Side-chain recognition between a minibinder and a DUF1349 protein

The binder covers a patch of loops and neighboring strands on a DUF1349 domain-containing protein from Priestia. One loop presents histidine, tyrosine, glycine and phenylalanine in a row, with charged and polar residues nearby.

Target sequence: MSNQLVFFTNFSEGKLDSDVSWYCPPAQFQIDTETNRLVIKTDAKTDFWQRTHYGFEADNGHFLYREVEGDFEIMTKVHTYPVNRYDQAGLMIRVSKDTWIKTSVEYNPDGPNQLGAVVTNQGFSDWSSQNFTQNKSALYFKIQRKNDDYTVCYSSDGDSWTQLRLAHLLNSAKEPVQVGIYACSPQGAGYEAQFDFIKVEKM

Starting binder sequence: MRELTPRERYYHERLIDNVKDAAQALAAGRDGTPRFPSWTRADLRAVVRDHLAYALRNYGPERVLEALR

A model of the two together, with the target as the first chain:
Amino acid sequence: MSNQLVFFTNFSEGKLDSDVSWYCPPAQFQIDTETNRLVIKTDAKTDFWQRTHYGFEADNGHFLYREVEGDFEIMTKVHTYPVNRYDQAGLMIRVSKDTWIKTSVEYNPDGPNQLGAVVTNQGFSDWSSQNFTQNKSALYFKIQRKNDDYTVCYSSDGDSWTQLRLAHLLNSAKEPVQVGIYACSPQGAGYEAQFDFIKVEKM
Amino acid sequence: MRELTPRERYYHERLIDNVKDAAQALAAGRDGTPRFPSWTRADLRAVVRDHLAYALRNYGPERVLEALR
Repeated sequence: MSNQLVFFTNFSEGKLDSDVSWYCPPAQFQIDTETNRLVIKTDAKTDFWQRTHYGFEADNGHFLYREVEGDFEIMTKVHTYPVNRYDQAGLMIRVSKDTWIKTSVEYNPDGPNQLGAVVTNQGFSDWSSQNFTQNKSALYFKIQRKNDDYTVCYSSDGDSWTQLRLAHLLNSAKEPVQVGIYACSPQGAGYEAQFDFIKVEKM
Repeated sequence: MRELTPRERYYHERLIDNVKDAAQALAAGRDGTPRFPSWTRADLRAVVRDHLAYALRNYGPERVLEALR
């Protein structure tokens, strides 16, 4: 399978690529030149959620993105060092505050972490989750777009992939969509998430 | 009155925080709140009405009154 590279950064130049933008930038982020990772220290009370079950709305998570047209695959490797309940980091596809996908492992200090994906259409979030008991801090995520349909996958090694969610984003085939990495801390500050790379390929 | 899960309690409190912040922003004639600066005045009105109505319907008036205190 040969895919055309649209965008790749492994942060090796010590600065963010000019083709990415922040939505709700964190107060503290840096590129660690020894690891070539983007290090995000999340602000407190940051989240992405729309209404379902809780009535709550939040659209202030940290999201580093670029716009991508047509069918694509995005992949990343994320290392997480959670502090507070619900700390999370992974991938996001975003059209608007009311239409998006996020996927991550959500930290739970009182039991197993929650691996999942949230799909939001027309301002209503739909969450799937499962217990996640892996004792490593890092995980790979990818999301594949074909028209309005999205396949969310994770992997512990970057080679063997498990499908986590298949989802539809209403009217997202209109071009382009925002595609990237995200992190947030719904409760307290001090969470650190580190990303090795962002890779986007045409499908 | 049923016990709320930790997640339900967290989101109920945050939902009421949003109502308070949106109401303060509307009274001050501002767009957005400190946490959600991109919210329009229409968003702020919807938050006050819909979050409060949702909380009353789903968590009950006693919990809403306690969270507003």

The 69-residue binder meets this surface with two helices and the loop between them. All structures and binding effects described here come from computation, not measurement. Each trial alters the best design so far, the incumbent, and its changes are carried forward only if the variant takes that place.

1. Binder Arg7 changes to Tyr, Arg14 to Phe and His51 to Tyr. Arg7 forms a salt bridge with target Glu106, while Arg14 and His51 touch target Phe56 and Glu57, respectively. For this variant, predicted affinity falls sharply relative to the starting design. No reliable binding arrangement emerges, so contacts cannot show which change is responsible.

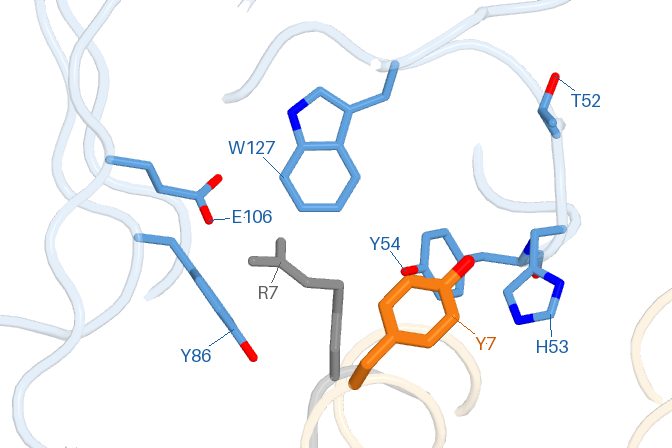
Arg7 to Tyr, overlaid on the earlier pose, with the old side chain gray, the new one orange, and target residues including Tyr54, Tyr86 and Glu106 blue. Dashes in these pictures mark polar contacts in a single prediction; some don't hold up in repeat predictions, and the text doesn't count them.

2. Binder Arg7 changes to Glu, Tyr11 to Ala and Tyr54 to Phe. All three touch the target's own Tyr54, and binder Tyr54 also hydrogen-bonds to the backbone of target His53. The complex is predicted to form far more readily, and this variant becomes the incumbent. Glu7 gives up the salt bridge but hydrogen-bonds to target His53, while Phe54 loses the backbone bond and stays against target Tyr54 and Gly55. Binder Tyr10 and Leu15 now reach target Phe56. The small Ala11 may let the first helix settle against the aromatic loop, though no change is tested alone.

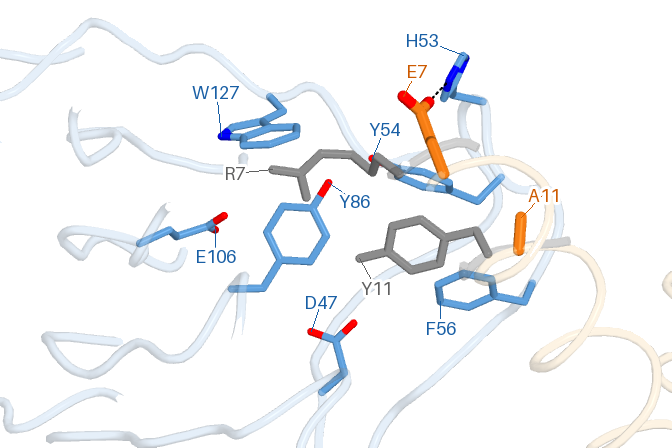
Arg7 to Glu and Tyr11 to Ala, with target His53, Tyr54, Phe56 and Glu106.

3. Binder Arg14, which lies against target Lys45 and Phe56, changes to Ala, and Ser38, which grazes target Tyr23 and Asp59, to Asp. The pair leaves the modelled hold much looser than the incumbent's. The binder finds no dependable placement. Lost arginine packing or repulsion from target Asp59 could be responsible.

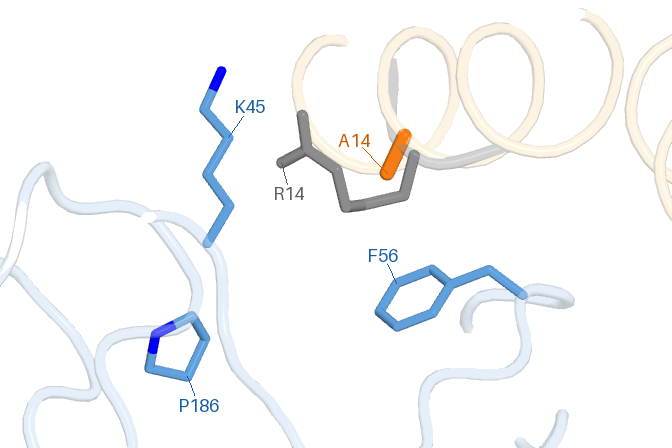
Arg14 to Ala, overlaid on the earlier pose beside target Lys45, Phe56 and Pro186.

4. Binder Glu7 changes to Arg, Phe36 to Trp and Phe54 to Tyr. Glu7 and Phe54 meet the target's aromatic loop, and Phe36 rests on target Ala58 and Asn60. Computed affinity falls relative to the incumbent. The salt bridge to target Glu106 and the backbone bond to target His53 return, and Trp36 also touches target Asp59, but binder Trp39 leaves target Glu57. The restored polar bonds may not repay the cost of shedding water, or Trp36 may disturb the binder's loop.

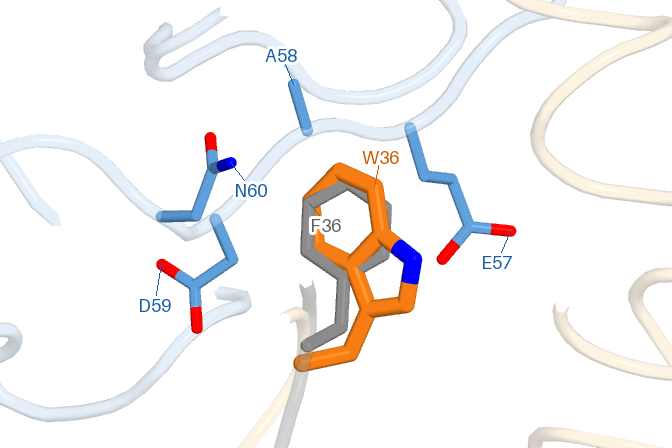
Phe36 to Trp, with target Ala58, Asp59 and Asn60.

5. Binder Leu15, on target Gly55 and Phe56, changes to Ile, and Trp39, on target Glu57, to Glu. Upon these changes, the complex is expected to form much less readily. Ile15 keeps the same partners, whereas Glu39 touches target Lys97 but sits near target Glu57 and Asp59. Repulsion among these carboxylates is a likely cause, although Ile15 may contribute.

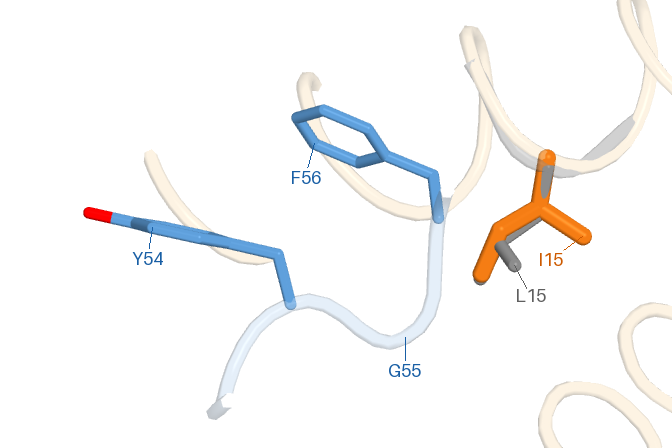
Leu15 to Ile, with target Tyr54, Gly55 and Phe56.

6. Binder Tyr10 changes to Phe, Arg14 to Gly and Phe36 to Tyr. Tyr10 contacts target Phe56, Tyr86 and Gln187, Arg14 shares that Phe56, and Phe36 covers target Ala58 and Asn60. The changes leave the predicted hold far looser, with no well-defined complex. Glycine both removes a side chain and tends to destabilize a helix, making it one plausible cause.

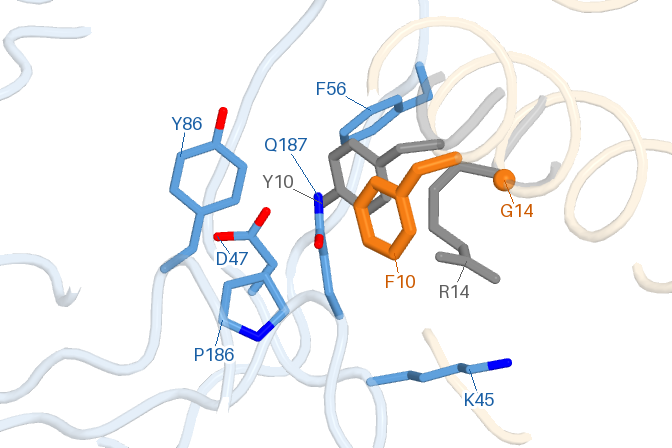
Tyr10 to Phe and Arg14 to Gly, overlaid on the earlier pose near target Lys45, Phe56 and Tyr86.

7. Binder Asp43, salt-bridged to target Lys97, changes to Glu, and Phe54, against target Tyr54 and Gly55, to Asn. For this variant, predicted affinity falls. Glu43 preserves the salt bridge, but Asn54 only brushes target Gly55, and binder Leu15 loses that glycine. A small polar amide probably covers the loop less well than a phenyl ring.

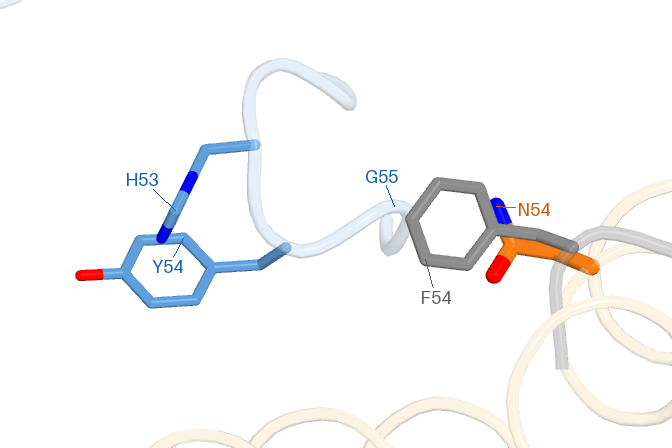
Phe54 to Asn, with target His53, Tyr54 and Gly55.

8. In the binder's loop, Phe36 changes to Ile and Ser38 to Leu. The first rests on target Ala58 and Asn60, and the second scarcely reaches target Tyr23 and Asp59. The modelled complex forms far less readily, and its geometry is uncertain. Branched isoleucine may fit poorly where a flat ring lies, or leucine may crowd the interface.

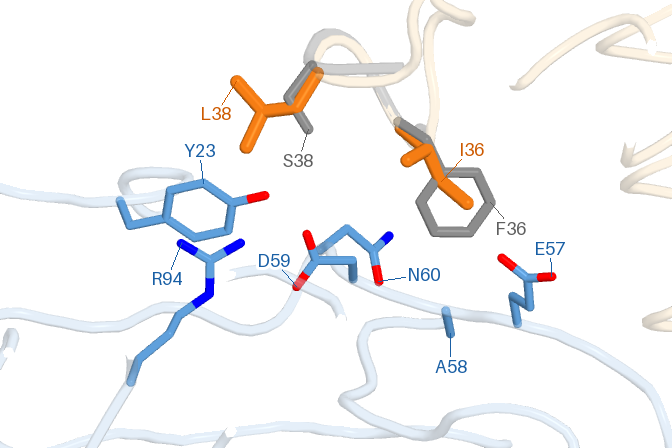
Phe36 to Ile and Ser38 to Leu, overlaid on the earlier pose by target Tyr23, Ala58, Asp59 and Asn60.

9. Binder Tyr10, beside target Phe56, Tyr86 and Gln187, changes to Gln, and Phe36, beside target Ala58 and Asn60, to His. This leaves the computed hold much looser than the incumbent's. No trustworthy arrangement is available to inspect, but both replacements are more polar and may weaken nonpolar packing at separate sites.

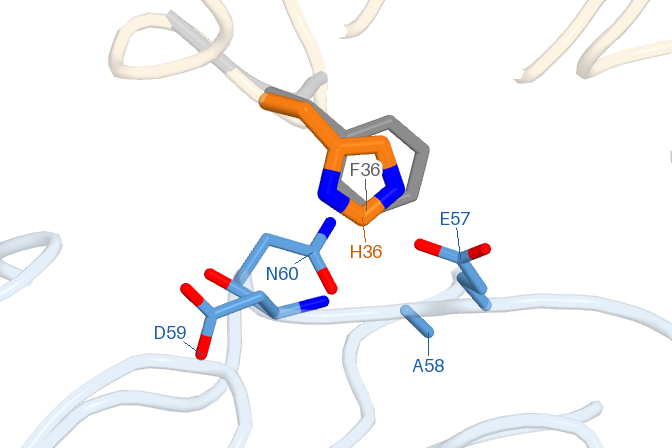
Phe36 to His, overlaid on the earlier pose near target Ala58 and Asn60.

10. Binder Glu7 changes to Ile and Tyr10 to Trp. Glu7 hydrogen-bonds to target His53 and touches target Tyr54, while Tyr10 lies among target Phe56, Tyr86 and Gln187. Predicted affinity rises, and the variant becomes the incumbent. Ile7 lies against target Tyr54 and Arg85. Trp10 keeps the tyrosine's partners and adds target Tyr54 and Pro186, and binder Ala11 reaches target Phe56. Broader nonpolar contact across the target's loops probably outweighs the lost hydrogen bond, with credit belonging to the pair.

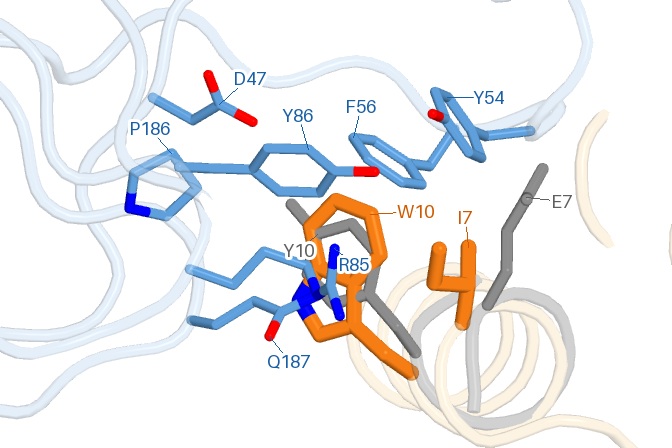
Tyr10 to Trp and Glu7 to Ile, with target Tyr54, Phe56, Arg85, Tyr86 and Pro186.

11. Binder Asp43, paired with target Lys97, changes to Glu, and Phe54, covering target Tyr54 and Gly55, to Leu. The complex is predicted to form much less readily than with the new incumbent. Glu43 retains the salt bridge but approaches target Asp98. Leu54 touches only target Gly55, and binder Ala11 loses target Phe56. As in trial 7, the missing ring may matter, but the longer acid is present both times and could share the blame.

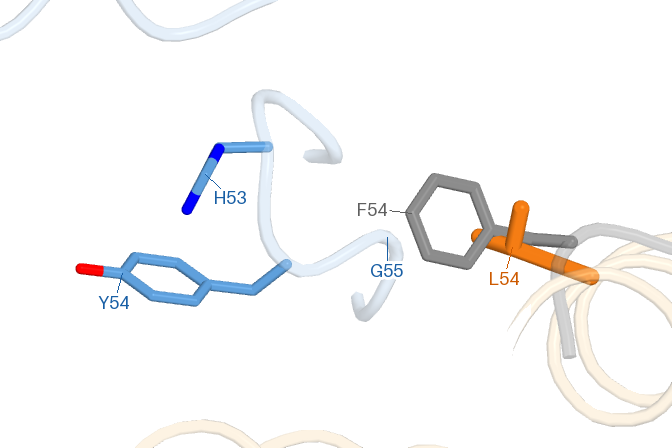
Phe54 to Leu, with target His53, Tyr54 and Gly55.

12. Binder Phe36, now spanning target Ala58, Asp59 and Asn60, changes to Trp, and Phe54, on target Tyr54 and Gly55, to Leu. Together they leave the expected hold far looser, without a credible bound arrangement. Both replacements appear in earlier unfavorable variants, suggesting that phenylalanine suits these sites without separating their effects.

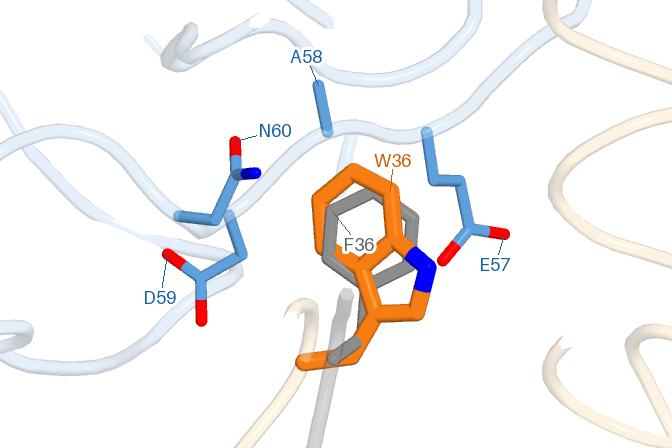
Phe36 to Trp, with target Glu57, Ala58, Asp59 and Asn60.

13. Binder Ile7 changes to Val, Arg35 to Glu and Phe54 to Asp. Ile7 touches target Tyr54 and Arg85, Arg35 hydrogen-bonds to the backbone of target Lys45, and Phe54 covers the aromatic loop. Computed affinity falls steeply, and the binder cannot be placed reliably. Less nonpolar surface and more negative charge may both be costly at a site containing several acidic residues.

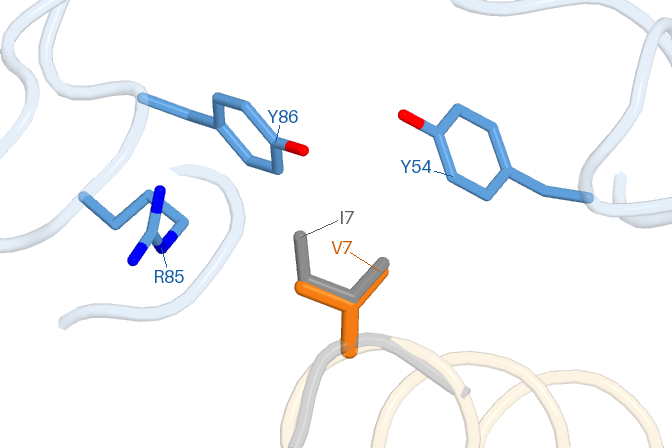
Ile7 to Val, overlaid on the earlier pose beside target Tyr54, Arg85 and Tyr86.

14. Binder Arg14 changes to Phe, His51 to Ser and Phe54 to Tyr. Arg14 and His51 both touch target Phe56 and hydrogen-bond to the target backbone at Pro186 and Glu57, respectively. Phe54 lies on target Tyr54 and Gly55. The modelled complex forms far less readily and has no settled geometry. Losing those backbone bonds is a possible explanation.

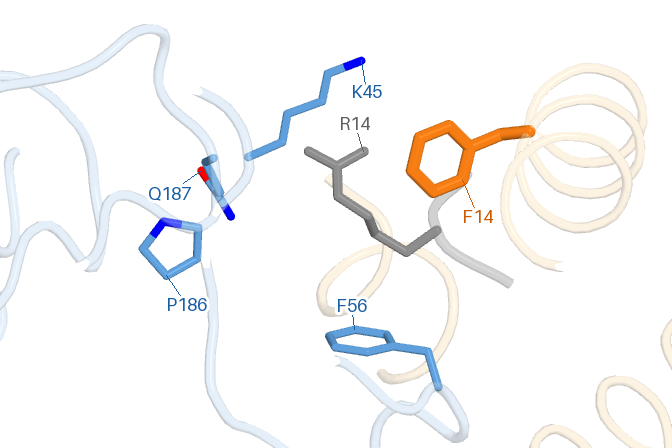
Arg14 to Phe, overlaid on the earlier pose near target Lys45, Phe56 and Pro186.

15. Binder Trp10, which reaches from target Tyr54 and Phe56 to Tyr86, Pro186 and Gln187, changes to Tyr, and Leu15, on target Gly55 and Phe56, to Gln. The pair leaves the predicted hold looser. Tyr10 hydrogen-bonds to target Asp47 but loses target Tyr54, while Gln15 bonds to that tyrosine's backbone but loses target Phe56. Binder Asp17 gains a salt bridge to target Lys45, and binder Arg14 loses its backbone bond. The new polar contacts apparently fail to make up for what is lost.

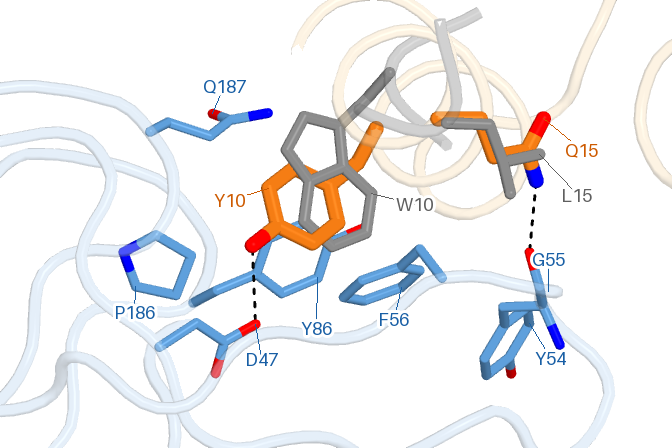
Trp10 to Tyr and Leu15 to Gln, with target Asp47, Tyr54, Gly55 and Phe56.

The best design overall is that of trial 10, predicted to bind far better than the start. It differs from the start by Arg7 to Ile, Tyr10 to Trp, Tyr11 to Ala and Tyr54 to Phe.

Final binder sequence: MRELTPIERWAHERLIDNVKDAAQALAAGRDGTPRFPSWTRADLRAVVRDHLAFALRNYGPERVLEALR

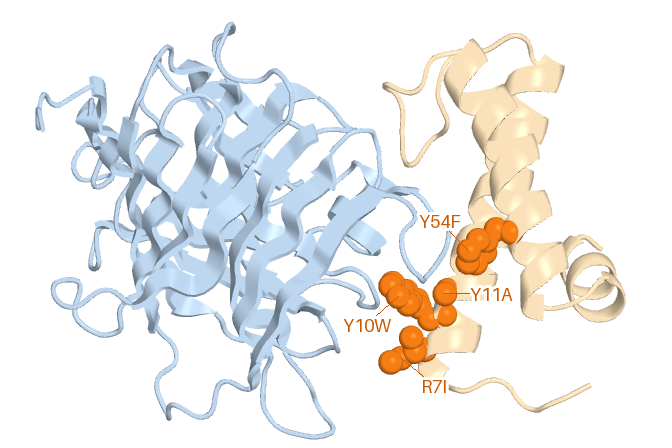
The whole final complex, with the target pale blue, the binder pale orange and side chains that differ from the start as orange spheres.

The predictions favor nonpolar cover for target Tyr54, Gly55 and Phe56, although each preference is inferred from combined changes. On the binder, this means a broad aromatic Trp10 reaching toward target Tyr86 and Pro186, a small Ala11, aliphatic Ile7 and Leu15, and the phenyl ring of Phe54. In the binder's loop, they favor aromatic Phe36 and Trp39 along target Glu57 to Asn60. Binder Arg14, Asn18, Arg35 and His51 supply hydrogen bonds to the target backbone, and Asp43 pairs with target Lys97.

The predictions weigh against adding acids to the binder's loop, giving up the ring at binder position 54, or replacing Arg14, despite its closeness to the like charge of target Lys45. They also disfavor trading packing around the target's aromatic loop for extra polar bonds.